# A helical minibinder against ribosomal protein bL21c

A tryptophan sits on one strand of the target, bL21c, a protein of the chloroplast ribosome's large subunit. Around it lie aliphatic and aromatic side chains, bordered by polar and charged ones. The binder is a three-helix miniprotein of 74 residues. All structures and outcomes here come from computational prediction, and none has been measured in an experiment.

Target sequence: MKYAIVEISGRQFWVETGKYYDFNRIPTKLGQEIILNRVLLVNNDGEVLVGKPYLDTVKIKGKVLEHRRGKKTIVYKMRPKKKTRKKQGHRQELTRILIEDITIK

Starting binder: QEEEEEEEEERLYILKLLLELRSSGNLSSDDKKAVDAVLKYYEEYTASGDPEGLRTLFRIAKLFLRHIAKKQHQ

The two are predicted to dock like this:
Amino acid sequence: MKYAIVEISGRQFWVETGKYYDFNRIPTKLGQEIILNRVLLVNNDGEVLVGKPYLDTVKIKGKVLEHRRGKKTIVYKMRPKKKTRKKQGHRQELTRILIEDITIK
Amino acid sequence: QEEEEEEEEERLYILKLLLELRSSGNLSSDDKKAVDAVLKYYEEYTASGDPEGLRTLFRIAKLFLRHIAKKQHQ
């Protein structure tokens, strides 16, 4: 099984090749390839490497598929009775990235 | 007045959970190998006195627990 744990914008994500994930918006063009270089861990078919804090020998190539908005985060629990329903419609901006390859030097 | 920091206790707690998970027999073969590898790095970083390596390990262990729990338990 081949996967990695990367850090993006202070958050850690489990990523596998051939799958896509939604990250906080990254200002890139659709179809552009990006390199995720803050890799905390890689598992390459049972060989696990852990960084100190990052592995500089691992490169993860991703391809930007789309920019989208999340639709979750409907938190209405703190309604101060201000008729602020539209203010509660918060949507997180996300960038969907396909993980194409995890390369270990 | 500061509250006592519980970060070290959290790290030890996560390590304890990984050890219990490793010995439970509930893991898939791939998950077991991953847990073993993380424990091996924990021993290595502890022996070398690498605090940043240990901090990284704890972040990884948290994701392992979430990922494994999602796969094995609902």

The binder's second helix initially rests against the target's Val48, Val50 and Lys52, while its third covers Ile5, Leu40, Leu41 and the tryptophan, Trp14. Each trial makes several substitutions in the parent, the best design so far. Residues named in headings belong to the binder.

## Trial 1: aspartate 30 to tryptophan, tyrosine 45 to threonine, isoleucine 60 to leucine

The binder's Asp30 grazes the target's Met1, Tyr45 lies against target Lys52, and Ile60 packs on target Ile5, Leu40 and Leu41.

The variant scores below the parent and has no reliable predicted placement. Removing a ring, reshaping a central hydrophobic side chain or adding bulk at the edge could each be responsible.

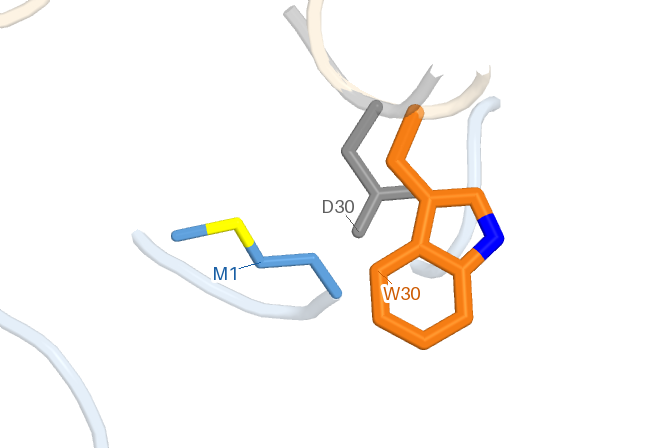
Aspartate 30 to tryptophan near target Met1, overlaid on the parent's pose, with the old side chain gray, the new one orange and target residues blue. Dashes in these pictures mark polar contacts in a single prediction; a bond that most other predictions lack is treated as absent in the text.

## Trial 2: aspartate 30 to alanine, histidine 67 to glutamine

Binder Asp30 again has only its slight contact with target Met1, whereas His67 packs against target Trp14.

This pair also scores below the parent, with an uncertain binding mode. Glutamine cannot offer the tryptophan an aromatic partner, which may matter more than trimming a peripheral aspartate.

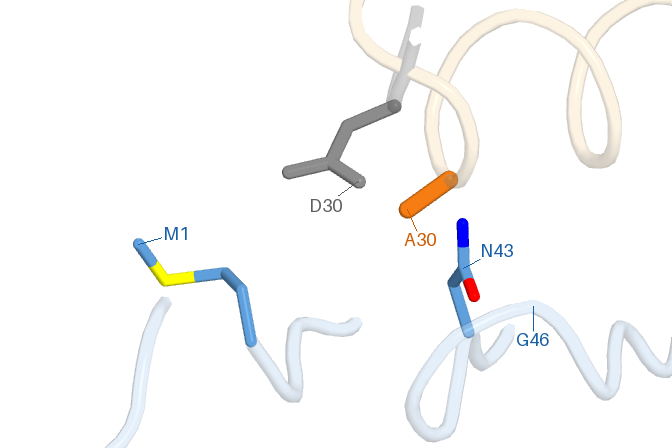
Aspartate 30 to alanine, with target Met1, Asn43 and Gly46.

## Trial 3: alanine 34 to tyrosine, isoleucine 60 to lysine

Binder Ala34 brushes the target's Tyr3, Asn43 and Val48. Ile60 occupies the hydrophobic patch of target Ile5, Leu40 and Leu41.

The result scores far below the parent, and no dependable complex emerges. Lysine would bring a charge onto a nonpolar surface, and tyrosine may overfill the space around alanine.

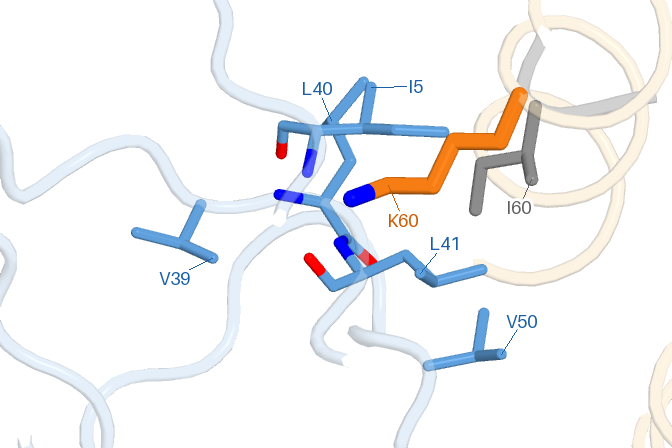
Isoleucine 60 to lysine, overlaid on the parent's pose, with target Ile5, Val39, Leu40, Leu41 and Val50.

## Trial 4: tyrosine 45 to histidine, leucine 63 to phenylalanine

Binder Tyr45 rests on target Lys52, and Leu63 sits against target Ile5, Gln12 and Phe13.

Together the substitutions score far below the parent, leaving the binder's position unresolved. Phenylalanine may be too large to lie against these strands, although the smaller, more polar ring at position 45 could share the cost.

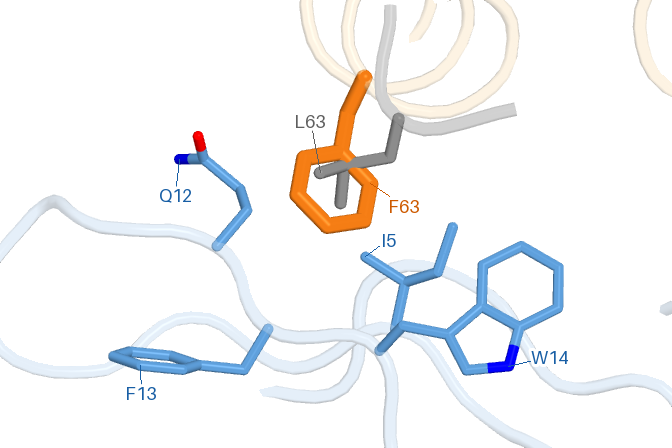
Leucine 63 to phenylalanine, with target Ile5, Gln12, Phe13 and Trp14.

## Trial 5: leucine 18 to methionine, leucine 63 to valine

Leu18, in the binder's first helix, makes no lasting contact with the target. Leu63 touches target Ile5, Gln12 and Phe13.

This design scores above the parent and replaces it. Val63 keeps target Ile5 and Gln12 and exchanges Phe13 for Trp14. Binder Asp30 now meets target Asp45 and hydrogen-bonds through its backbone to Asn43, while binder Thr56 loses target Leu40. The shorter valine plausibly lets the helices settle differently, though Met18, still outside the interface, could act through the fold.

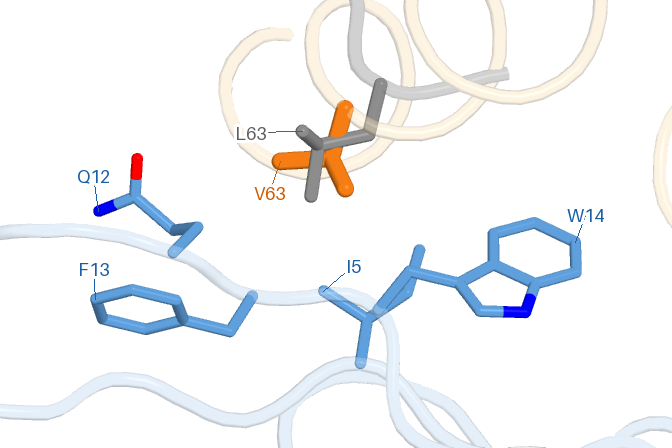
Leucine 63 to valine, with target Ile5, Gln12, Phe13 and Trp14.

## Trial 6: alanine 34 to glycine, glutamate 52 to lysine

In the new parent, Ala34 packs on target Val48, and the binder's Glu52 has no steady partner on the target.

The variant scores about level with the parent, which is retained. Gly34 only skims target Tyr3 and Val48, and the new lysine stays off the interface. Binder Asp30 leaves target Asn43 and Asp45 for Met1, and Phe64 gains target Ile5 and Leu41, so losses and gains may cancel.

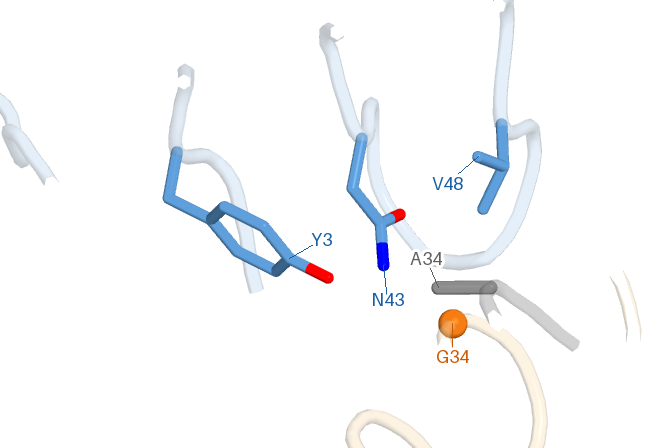
Alanine 34 to glycine, with target Tyr3, Asn43 and Val48.

## Trial 7: arginine 59 to lysine, isoleucine 60 to aspartate, phenylalanine 64 to isoleucine

Binder Arg59 forms a salt bridge with target Glu7 and packs on Gln12. Ile60 covers target Leu40 and Leu41, and Phe64 meets target Trp14.

The combination scores below the parent. Lys59 preserves both of arginine's contacts, but Asp60 presses a carboxylate against target Ile5, Leu40 and Leu41, and Ile64 makes only glancing contacts. Binder Asp31 also loses its hydrogen bond to target Tyr3. A poorly solvated charge and a missing ring are the likely costs.

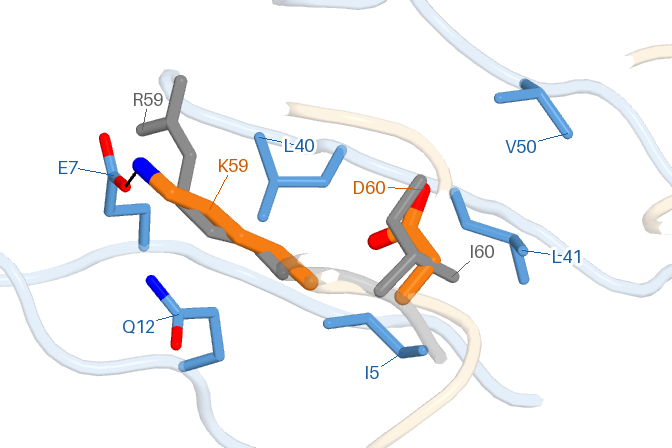
Isoleucine 60 to aspartate and arginine 59 to lysine, with target Ile5, Glu7, Gln12, Leu40, Leu41 and Val50.

## Trial 8: lysine 33 to tyrosine, threonine 56 to serine, phenylalanine 64 to histidine

Binder Lys33, Thr56 and Phe64 pack on the target's Gly46, Pro53 and Trp14, respectively.

The design scores roughly the same as the parent and is not carried forward. All three contacts survive. His64 also packs on target Tyr3 and Leu41 and hydrogen-bonds to Tyr3, while binder Asp31 loses its bond to that tyrosine. A flat ring, even a polar one, appears acceptable here.

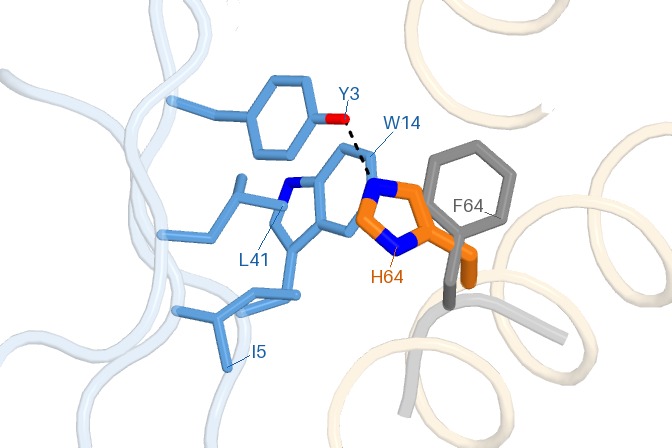
Phenylalanine 64 to histidine, with target Tyr3, Ile5, Trp14 and Leu41.

## Trial 9: glutamate 52 to aspartate, arginine 59 to tyrosine, valine 63 to serine

Binder Glu52 lies outside the interface, Arg59 engages target Glu7 and Gln12, and Val63 touches target Ile5, Gln12 and Trp14.

These substitutions score below the parent. Asp52 remains out of contact, Tyr59 keeps target Gln12 without the salt bridge, and Ser63 reaches only Ile5. Serine is probably too small and polar to fill valine's place, though the changes are not tested separately.

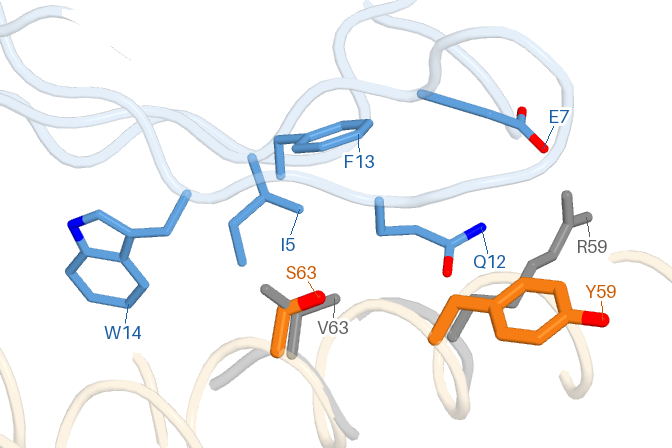
Valine 63 to serine and arginine 59 to tyrosine, with target Ile5, Glu7, Gln12, Phe13 and Trp14.

## Trial 10: glutamate 52 to lysine, isoleucine 60 to arginine, phenylalanine 64 to aspartate

Binder Glu52 has no target partner, while Ile60 and Phe64 cover the target's Leu40, Leu41 and Trp14.

The variant scores far below the parent and cannot be placed with confidence. Since lysine at position 52 was tolerated in trial 6, the two charges introduced into the hydrophobic center are the likelier cause.

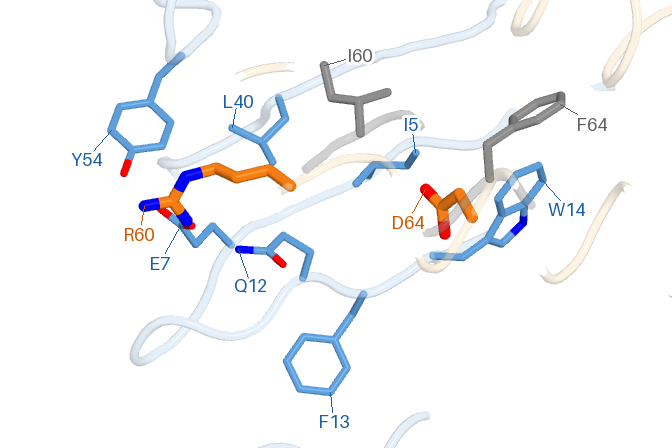
Isoleucine 60 to arginine and phenylalanine 64 to aspartate, overlaid on the parent's pose, with target Ile5, Glu7, Gln12, Phe13, Trp14, Leu40 and Tyr54.

## Trial 11: alanine 34 to isoleucine, tyrosine 41 to phenylalanine, phenylalanine 64 to leucine

Binder Ala34 packs on target Val48, Tyr41 on target Val50, and Phe64 on target Trp14.

Although every replacement is hydrophobic, the design scores below the parent. Phe41 and Leu64 keep their predecessors' partners, but Ile34 shifts to target Tyr3 and Leu41, and binder Asp30 loses hydrogen bonds to target Met1 and Asn43. Bulk at position 34 may displace this end of the helix, and leucine may suit the tryptophan less well than a ring does.

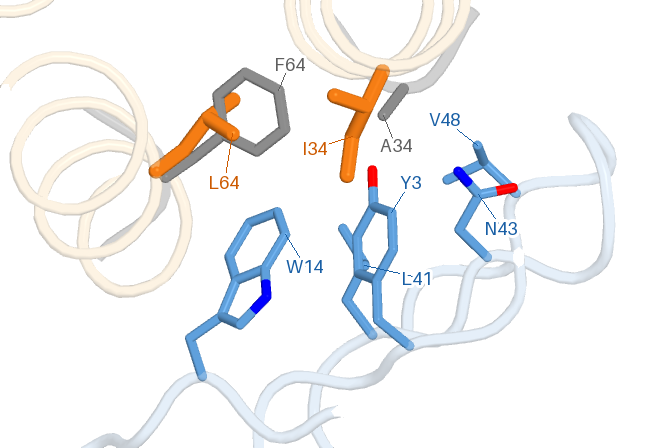
Alanine 34 to isoleucine and phenylalanine 64 to leucine, with target Tyr3, Trp14, Leu41, Asn43 and Val48.

## Trial 12: glutamine 1 to glycine, aspartate 30 to alanine, arginine 59 to leucine

Binder Gln1 makes no steady target contact. Asp30 hydrogen-bonds to the backbones of target Met1 and Gly46 and, through its own backbone, to Asn43, but lies close to the like-charged target Asp45. Arg59 pairs with target Glu7 and rests on Gln12.

The variant scores above the parent and takes its place. Ala30 keeps the bond to target Asn43 and packs on Asp45, Leu59 keeps target Gln12, and Gly1 stays free. Relief of charge repulsion may outweigh the lost hydrogen bonds and salt bridge. Alanine 30 also appeared in trial 2, which casts suspicion on the loss of binder His67 there, although the parent differed.

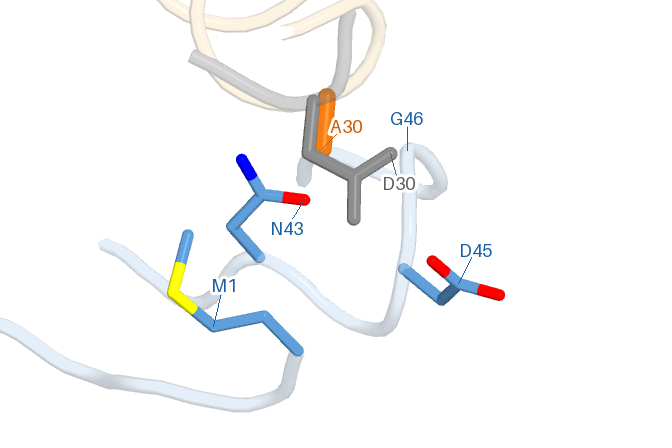
Aspartate 30 to alanine, with target Met1, Asn43, Asp45 and Gly46.

## Trial 13: alanine 30 to glycine, alanine 34 to glutamine

Binder Ala30 contacts target Asn43 and Asp45, and Ala34 sits on target Val48.

The pair scores below the parent. Gly30 loses steady contact, and Gln34 packs on and hydrogen-bonds to target Tyr3 as binder Asp31 loses its own bond there. One hydrogen bond thus replaces another while two small anchors disappear, and glycine may also loosen the helix.

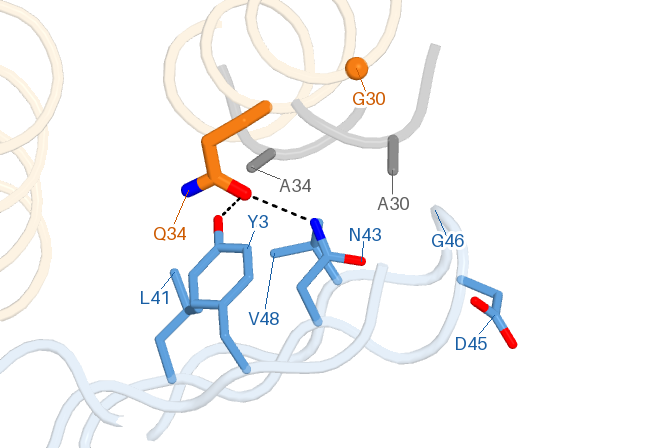
Alanine 34 to glutamine and alanine 30 to glycine, with target Tyr3, Leu41, Asn43, Asp45, Gly46 and Val48.

## Trial 14: glutamate 9 to alanine, threonine 56 to tyrosine

Binder Glu9 is outside the interface, and Thr56 touches target Pro53.

Scoring above the parent, this design becomes the new one. Tyr56 spans target Pro53 and Leu40, although binder Tyr45 no longer packs on target Lys52. Ala9 makes no contact, so the likelier source of the gain is the broad ring, which suits a proline and extends the nonpolar interface.

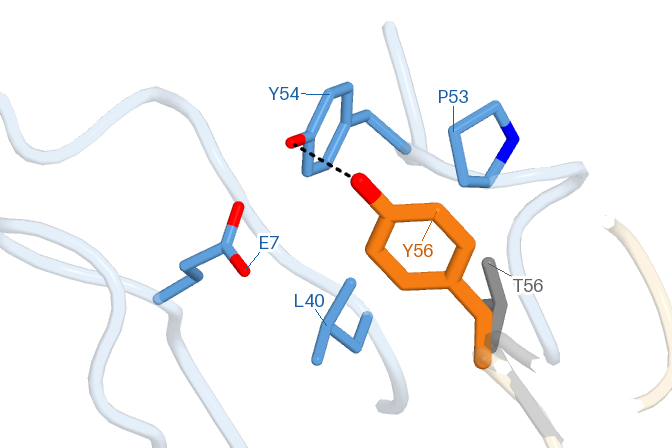
Threonine 56 to tyrosine, with target Glu7, Leu40, Pro53 and Tyr54.

## Trial 15: alanine 34 to asparagine, tyrosine 45 to threonine, valine 63 to alanine

Binder Ala34 packs on target Val48, Tyr45 now just brushes target Gly51 and Lys52, and Val63 meets target Ile5, Gln12 and Trp14.

The variant scores far below the parent, with no trustworthy pose. Alanine may leave a gap at position 63, and asparagine would face a nonpolar valine. Losing Tyr45 could also contribute, since every variant lacking it has fared poorly.

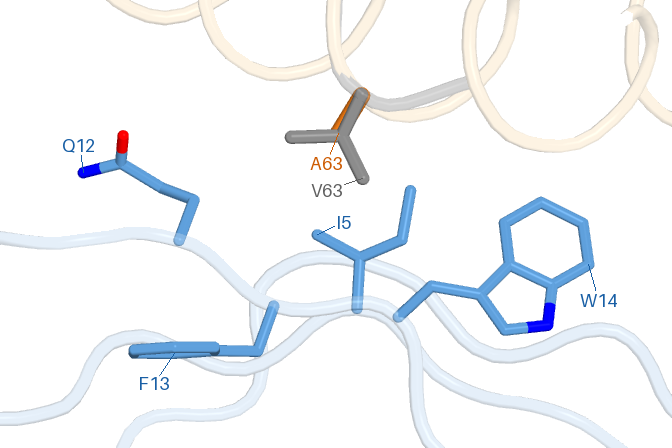
Valine 63 to alanine, overlaid on the parent's pose, with target Ile5, Gln12, Phe13 and Trp14.

## Trial 16: leucine 12 to arginine, alanine 37 to valine, isoleucine 68 to glutamine

Binder Ala37 packs on target Val48. Neither Leu12 nor Ile68 of the binder touches the target consistently.

The design scores above the parent and is adopted. Val37 stays on target Val48, Gln68 grazes target Trp14, and Arg12 remains outside the interface. Valine may fit more snugly, and the polar replacements may suit the binder's surface, but the nearly unchanged contacts do not settle the cause.

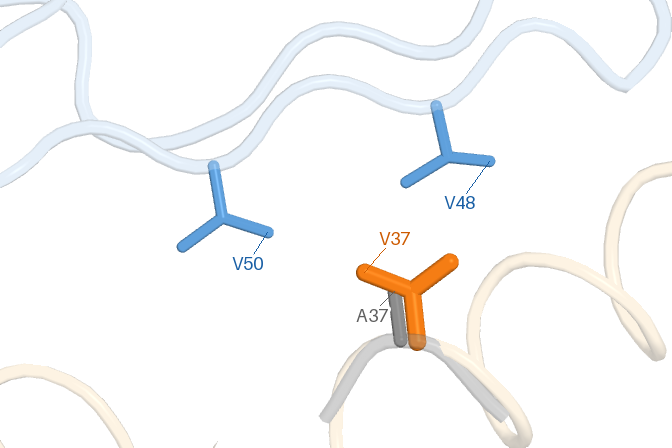
Alanine 37 to valine, with target Val48 and Val50.

## The resulting complex

The best design carries the substitutions of trials 5, 12, 14 and 16. It scores far above the starting binder, and its interface is predicted with confidence.

Final binder: GEEEEEEEAERRYILKLMLELRSSGNLSSADKKAVDVVLKYYEEYTASGDPEGLRYLFLIAKVFLRHQAKKQHQ

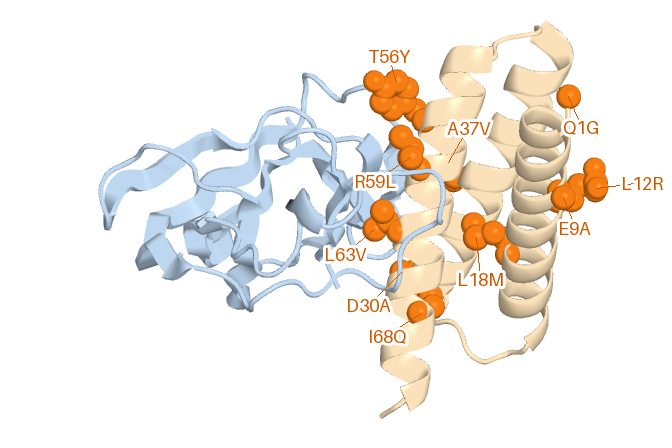
The whole final complex, with the target pale blue, the binder pale orange and side chains that differ from the start as orange spheres.

## What the target asks of a binder

The predictions favor a closely fitted hydrophobic face on the third helix: isoleucine at position 60 over target Leu40 and Leu41, valine at 63 among Ile5, Gln12 and Trp14, and rings at 64 and 67 against Trp14. Tyrosine at 56 extends this face to target Pro53. Leucine at 59 suffices beside target Gln12, with no salt bridge to Glu7.

On the second helix, they favor valine at 37 and tyrosine at 41 against target Val48 and Val50, a small residue at 34, and alanine at 30 beside the acidic Asp45. Binder Asp31 supplies a hydrogen bond to target Tyr3, Lys33 rests on target Gly46, and Tyr45 seems worth keeping despite its slight contact.

The predictions disfavor charge at position 60, nonaromatic residues at 64, side chains much larger or smaller than valine at 63, and bulk at 34. Because the substitutions always come in groups, each preference is an inference from the pattern across trials.